Side-chain swaps in a nanobody against the feline calicivirus peptidase

The target is the Peptidase C24 domain of the feline calicivirus genome polyprotein.

Target sequence: GPGTKFHKNAIGSVTDVCGEHKGYCVHMGHGVYATVAHVAKGDSFFLGERIFDLKTNGEFCCFRSTKILPSAAPFFPGKPTRDPWGSPVATEWKPKPYTTTSGKIVGCFATTSTETHPGDCGLPYIDDNGRVTGLHTGSGGPKTPSAKLVVPYVHID

Starting nanobody, numbered sequentially rather than by an antibody scheme: QLQLVESGGGLVQAGGSMRLSCAASRNVDDYEMGWHRQAPGKQRELVAKILLERIKYADSVKGRFTISRDNTKNTVYLQMNSLKVEDTAVYYCAADEYVGDYGYWGQGTQVTVSS

Predicted starting complex, target first:
Amino acid sequence: GPGTKFHKNAIGSVTDVCGEHKGYCVHMGHGVYATVAHVAKGDSFFLGERIFDLKTNGEFCCFRSTKILPSAAPFFPGKPTRDPWGSPVATEWKPKPYTTTSGKIVGCFATTSTETHPGDCGLPYIDDNGRVTGLHTGSGGPKTPSAKLVVPYVHID
Amino acid sequence: QLQLVESGGGLVQAGGSMRLSCAASRNVDDYEMGWHRQAPGKQRELVAKILLERIKYADSVKGRFTISRDNTKNTVYLQMNSLKVEDTAVYYCAADEYVGDYGYWGQGTQVTVSS
Repeated sequence: GPGTKFHKNAIGSVTDVCGEHKGYCVHMGHGVYATVAHVAKGDSFFLGERIFDLKTNGEFCCFRSTKILPSAAPFFPGKPTRDPWGSPVATEWKPKPYTTTSGKIVGCFATTSTETHPGDCGLPYIDDNGRVTGLHTGSGGPKTPSAKLVVPYVHID
Repeated sequence: QLQLVESGGGLVQAGGSMRLSCAASRNVDDYEMGWHRQAPGKQRELVAKILLERIKYADSVKGRFTISRDNTKNTVYLQMNSLKVEDTAVYYCAADEYVGDYGYWGQGTQVTVSS
């Protein structure tokens, strides 16, 4: 039958106090959301509720909210196969270790043919099983195919 | 099932404007909503799409067309300005809930731009 799917309504907008979009978050289940730290920094809001950092590891950030999006997605450290818009990802997988509370973690760079913009941070890259393998954190530069820092997996309690 | 109904098409002079509407039977914020078009003898092509704050336009319509939504009416709009004869096509509303090949389509509305 159909495999695990990624539901786009697991994605939400993170805003400033004026309601201006800063970036995205992804529902991990049970009111826990993943985003990137520079998006959640400062006065940040999700569906009108102020965001408080619950856990941060490098750029990967999780927060709790009383606002529940209709779907959630599992997270899994691995190579993405699709970008946030569903297009195949050409990936140069370069593990980059750094330390988490649970030990060593690896990151990667992924390349997408889709143009990206500053407000795209927090959008998920996914594998063939609908699992989020990374969040968009930046670009590789103006003359290079868009290389993205895929935020590595962290344990979420 | 998500139902999509397009309206607002018709005949318009080149240089004119037209607004298409797509009424949805469910909350449009839960989907990537978009407009596609198909001219006679051509393949269906993306015109514009919107997901949350992310908007993408086909190069051929940038600066002339604007996609928007009204969540209180569960409706997505396509404002088409500076219309050209080349914009003549059947315009389809589309919605995508999942990543992959899955999506919902309306039955289309004809736009005809006369010189």

Every statement about binding rests on a prediction, with structures and outcomes alike computed rather than measured.

Candidate 1 makes the swap D96E in CDR3 and is expected to be a much stronger binder than the starting nanobody. The start has no reliably modelled pose, whereas E96 lies against target K8 and forms a salt bridge with it. The charge is unchanged, so the extra methylene probably supplies reach. This becomes the working design.

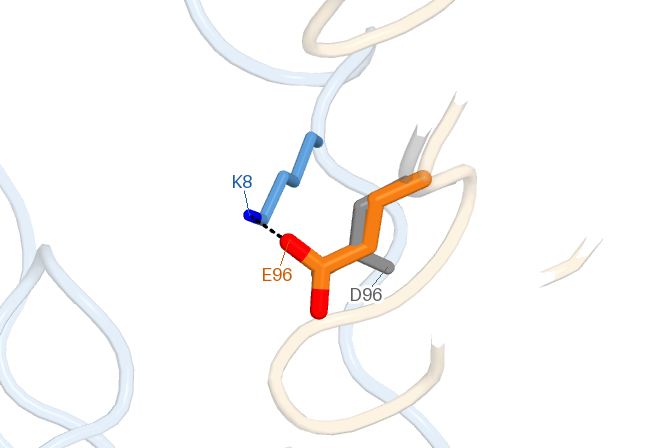
D96E beside target K8, with the old side chain gray, the new one orange and target residues blue. Here and below, any dashes link polar atoms that lie close in one sampled model; only those that persist from model to model count as bonds in the text.

Candidate 2, R54G in CDR2, is predicted to bind far more weakly. R54 rests on target W85, pairs with target D120 and hydrogen-bonds to the backbone of target E115, while its own backbone bonds to target Y24. With glycine, no convincing complex emerges, perhaps because removing the side chain altogether also loosens the backbone. The swap is dropped.

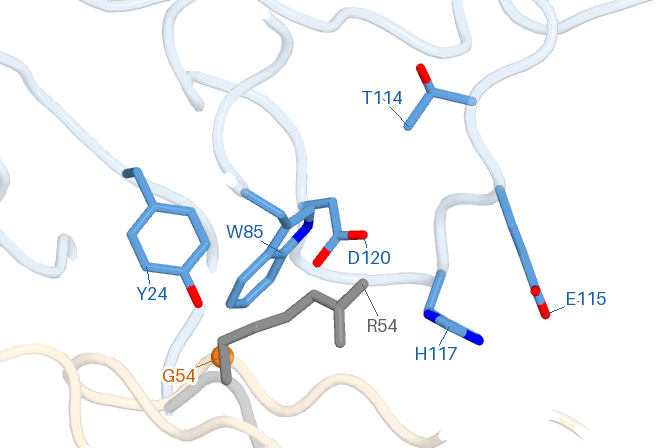
R54G with target Y24, W85, E115 and D120.

Candidate 3 combines L51W in CDR2 with E96D and G103D in CDR3, and a much weaker binder is expected. In the working design, L51 and E96 both touch target K8, and G103 has no lasting contact. The candidate loses its defined pose and is discarded. Undoing D96E could be enough to explain this, though no swap is isolated.

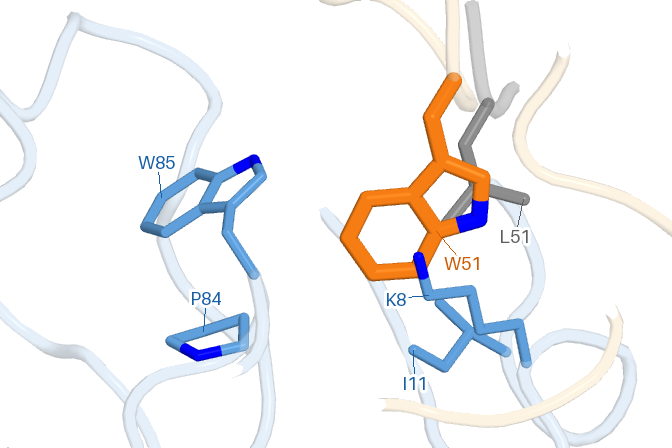
L51W with target K8, I11, P84 and W85.

Candidate 4 joins E53K in CDR2 to E96D and G103D, and it too is expected to be a far weaker binder. Binder E53 lies against target H21 beforehand, but the new complex is too uncertain to read. Suspicion falls on the two CDR3 swaps shared with candidate 3, and the working design stands.

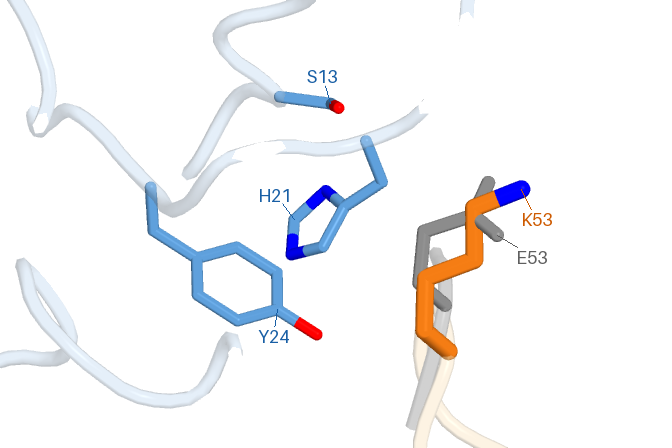
E53K with target S13, H21 and Y24.

Candidate 5 carries E32D in CDR1, E53D in CDR2 and V99W in CDR3, and predicted binding falls sharply. E32 normally forms a salt bridge with target K8. V99 nestles against target F6, K8 and I126 and shares a backbone hydrogen bond with F6. A shortened acid or an oversized ring could explain why the nanobody no longer settles in place. None of the three is kept.

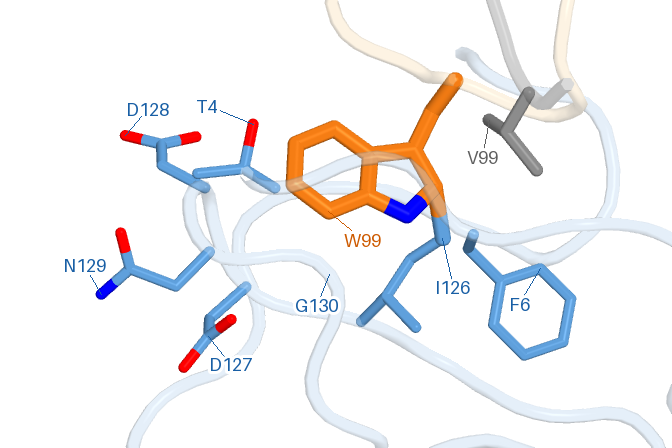
V99W with target T4, F6, I126 and neighbours.

With E53R, V99D and G100D, candidate 6 is expected to be a much weaker binder. It has no dependable pose and is set aside. Binder G100 has no regular partner to lose, but V99D puts a charge where valine meets the hydrophobic target residues F6 and I126. That is a plausible cost, although the other swaps may contribute.

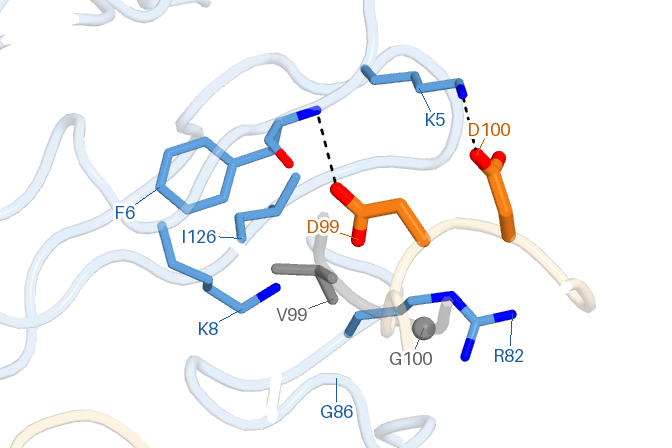
V99D and G100D with target K5, F6, K8 and I126.

Candidate 7 takes E53K alone and is expected to bind about as well as the working design. Lysine touches target H21 just as glutamate does. Elsewhere, binder K49 and K56 gain hydrogen bonds to target W85 and S113, respectively, though K49 also nears the like charge of target K8. Binder L51 leaves target K8, and R54 loses its links to target E115 and D120. These changes appear to cancel, and E53 stays.

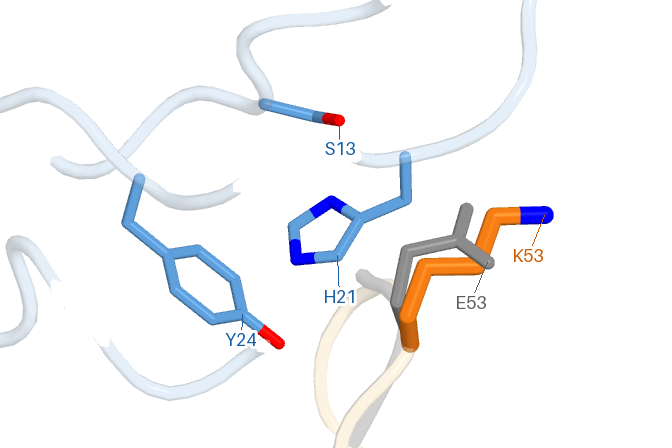
E53K beside target S13, H21 and Y24.

Candidate 8 brings together L52K and E53R in CDR2 and E97Y in CDR3, giving a far weaker predicted binder. L52 sits against target I11, G12 and Y24, while E97 hydrogen-bonds to target H7 and pairs backbones with target K8. No clear pose remains, possibly because lysine suits the leucine's largely nonpolar site poorly or because tyrosine disrupts the H7 bond. The working design is unchanged.

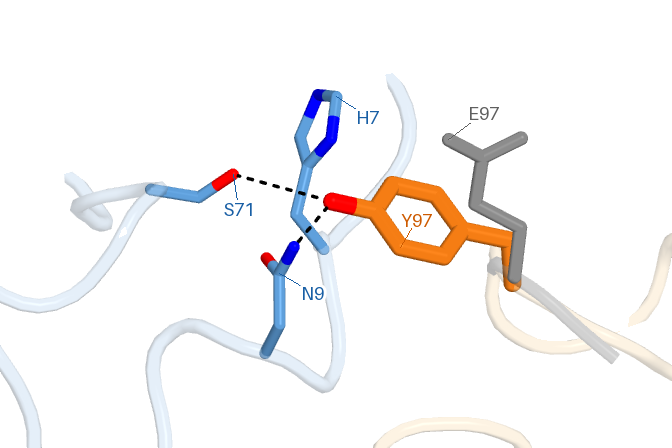
E97Y with target H7, N9 and S71.

Candidate 9, with L51Q, Y98K and D101H, is expected to be a much weaker binder. Before the swaps, L51 touches target K8, and in CDR3, Y98 lies along target K5 and H7 while D101 forms a salt bridge with K5. Adding a positive charge and removing a negative one beside that lysine may be why the pose becomes uncertain. These swaps are also dropped.

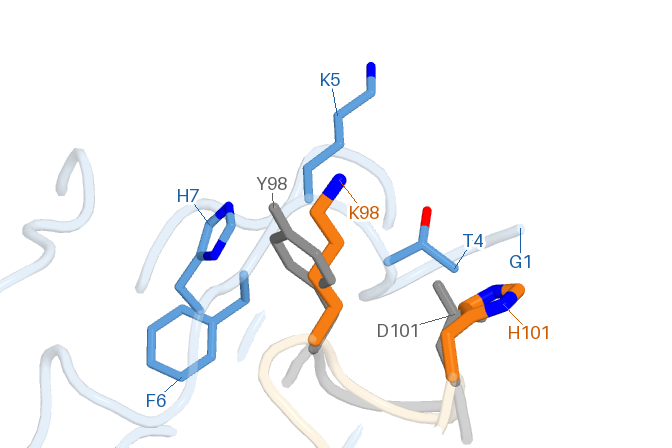
Y98K and D101H with target K5, F6 and H7.

Candidate 10 makes the single swap E32R, and the expectation is a far weaker binder. An acid paired with target K8 becomes a long, positive side chain, and the nanobody cannot be placed with confidence. Repulsion or crowding is the likely cause, and E32 stays.

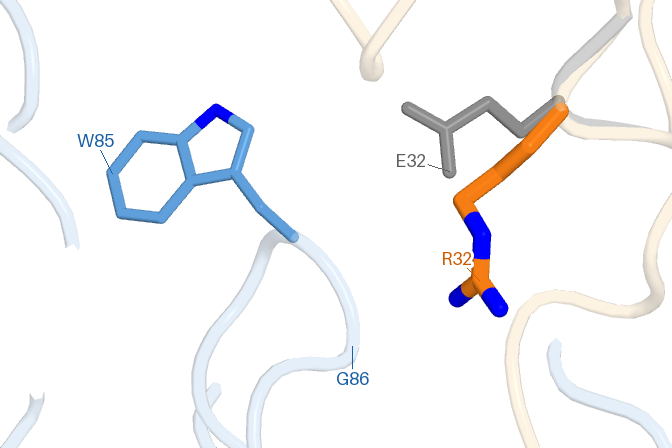
E32R with target W85 and G86, the old binder laid onto the new pose.

Candidate 11, R54S, leaves predicted binding about level. Serine gives up arginine's contacts with target W85 and E115, but keeps the backbone bond to target Y24 and makes side-chain hydrogen bonds to Y24 and target D120. Neighbouring CDR2 residues gain contacts, while binder E97 loses its bond to target H7. Arginine's salt bridge therefore seems dispensable, which suggests glycine's problem lies in flexibility or in having no side chain. The swap is not adopted.

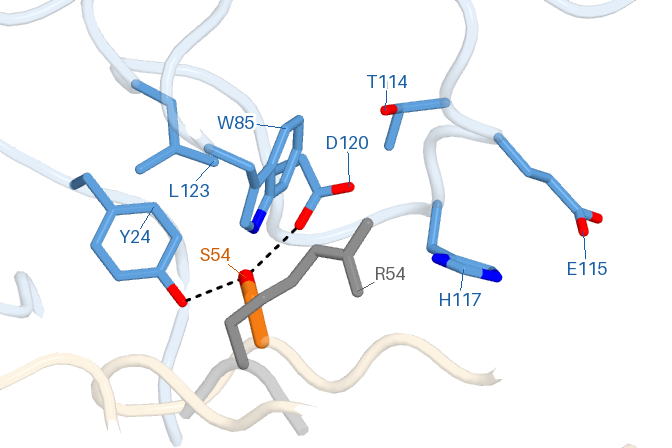
R54S with target Y24, W85, D120 and L123.

Candidate 12, L52T, is expected to be a much weaker binder. Threonine is shorter and more polar than leucine and probably cannot cover the same surface on target I11, G12 and Y24. No trustworthy pose results, so L52 is retained.

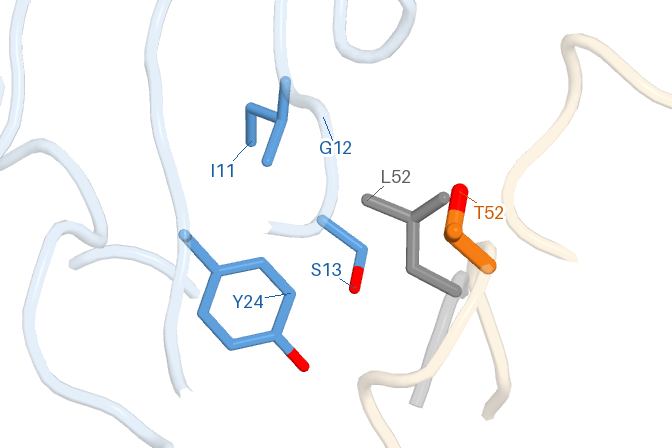
L52T with target I11, G12, S13 and Y24.

Candidate 13 isolates E32D, and a far weaker binder is predicted. The pose in which E32 bridges to target K8 is no longer reliably found, even though the charge is conserved. Aspartate may hold its charge too far back to pair well. This swap could by itself account for candidate 5, and it is discarded.

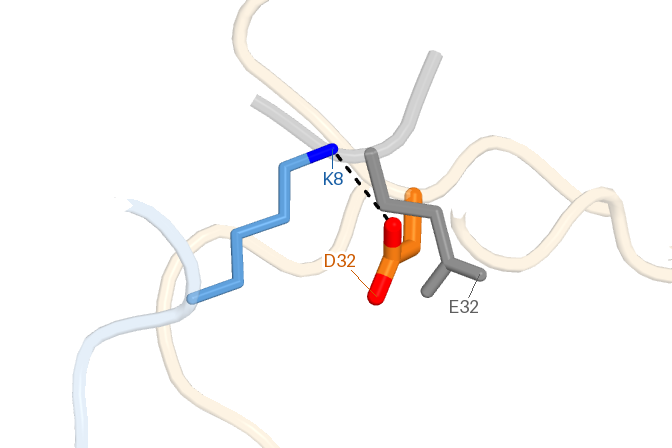
E32D beside target K8.

Candidate 14 combines E32V, R54M and V99I and is expected to be a much stronger binder. The pose shifts. V32 touches target K8 without a salt bridge, and M54 trades arginine's polar links for nonpolar contact with target W85 and L123. I99 keeps its contacts with target F6 and K8, including the backbone pairing, leaves target I126, reaches W85 and adds a backbone hydrogen bond to target T4.

Elsewhere, binder L51 meets target W85, the backbone of binder D29 bonds to target K8, and binder K56 bonds to target S113. Binder L52 loses target G12, and E96 loses its salt bridge, so neither acid's bridge to K8 is needed in this pose. Hydrophobic packing around W85 may more than repay those losses, but no single swap can be credited. All three join D96E in the working design.

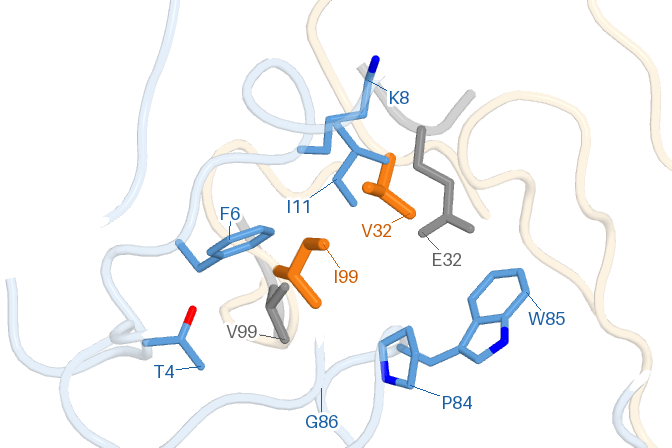
V99I and E32V with target T4, F6, K8 and W85.

Candidate 15, D29W in CDR1, is expected to be neither a stronger nor a weaker binder. This residue bonds to target K8 through its backbone, which tryptophan also does, so the side chain seems to matter little. Binder D101 picks up target G1 while Y98 loses target F6. The working design keeps D29.

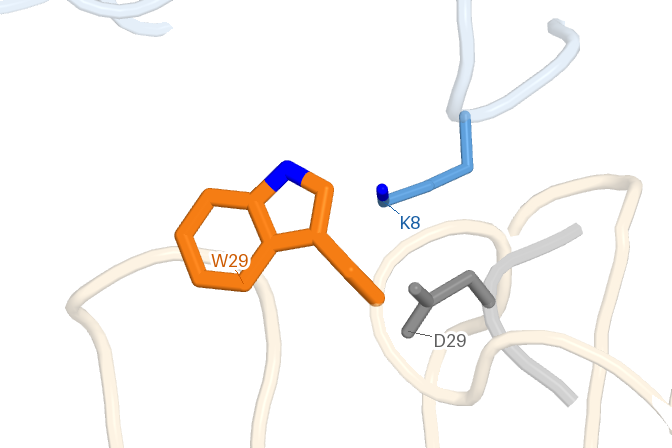
D29W beside target K8.

Candidate 16 introduces E53Y and is expected to be a stronger binder. In the shifted pose E53 has no persistent contact, whereas tyrosine lies against target H21 and Y24 and bonds to Y24 through its backbone. Its ring probably offers those aromatic residues a surface that glutamate cannot. The swap is kept.

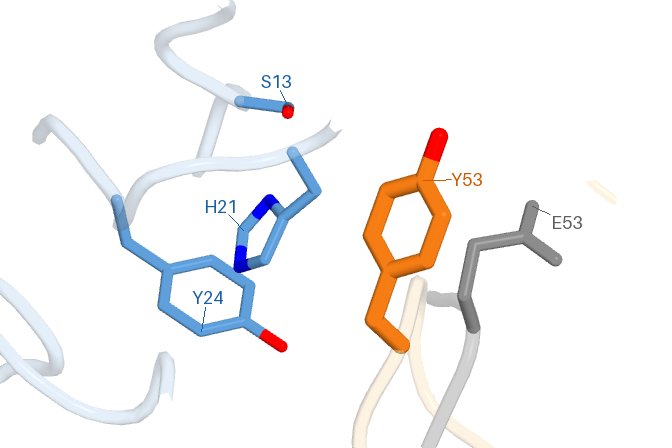
E53Y with target S13, H21 and Y24.

The best design overall is candidate 16, which carries E32V, E53Y, R54M, D96E and V99I and is expected to be a far stronger binder than the start.

Final sequence: QLQLVESGGGLVQAGGSMRLSCAASRNVDDYVMGWHRQAPGKQRELVAKILLYMIKYADSVKGRFTISRDNTKNTVYLQMNSLKVEDTAVYYCAAEEYIGDYGYWGQGTQVTVSS

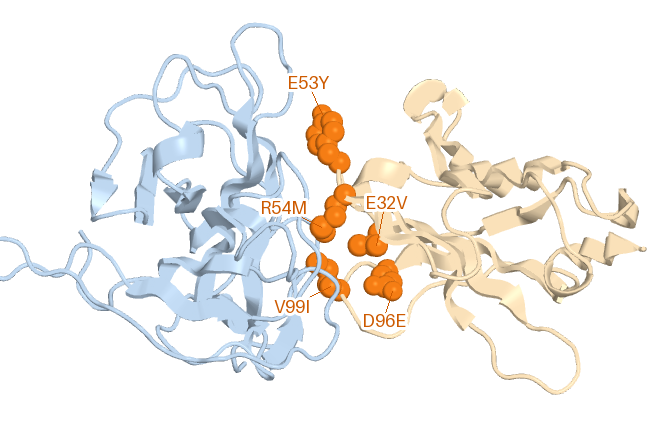
The whole final complex, with the target pale blue, the binder pale orange and side chains that differ from the start as orange spheres.

Against this target, the predictions favor a CDR3 that runs along target K5 to K8, with backbone hydrogen bonds from binder E97 and I99. They favor a branched hydrophobic residue at binder position 99, and the best design keeps aromatic Y98 and acidic D101 beside target K5, although these positions are changed only in combinations. Glutamate is preferred to aspartate at binder position 96, at least before the pose shifts. Binder position 32 meets target K8 with glutamate or, alongside M54 and I99, with valine.

In CDR2, the predictions favor leucine at 52 against target I11 and Y24, tyrosine at 53 against target H21 and Y24, and nonpolar L51 and M54 joining I99 around target W85. The swaps they most clearly warn against are aspartate or arginine at binder position 32, threonine at 52 and glycine at 54. Charged residues at 52 and 99 and tryptophan at 51 or 99 also look unfavorable, but that evidence comes only from combined swaps.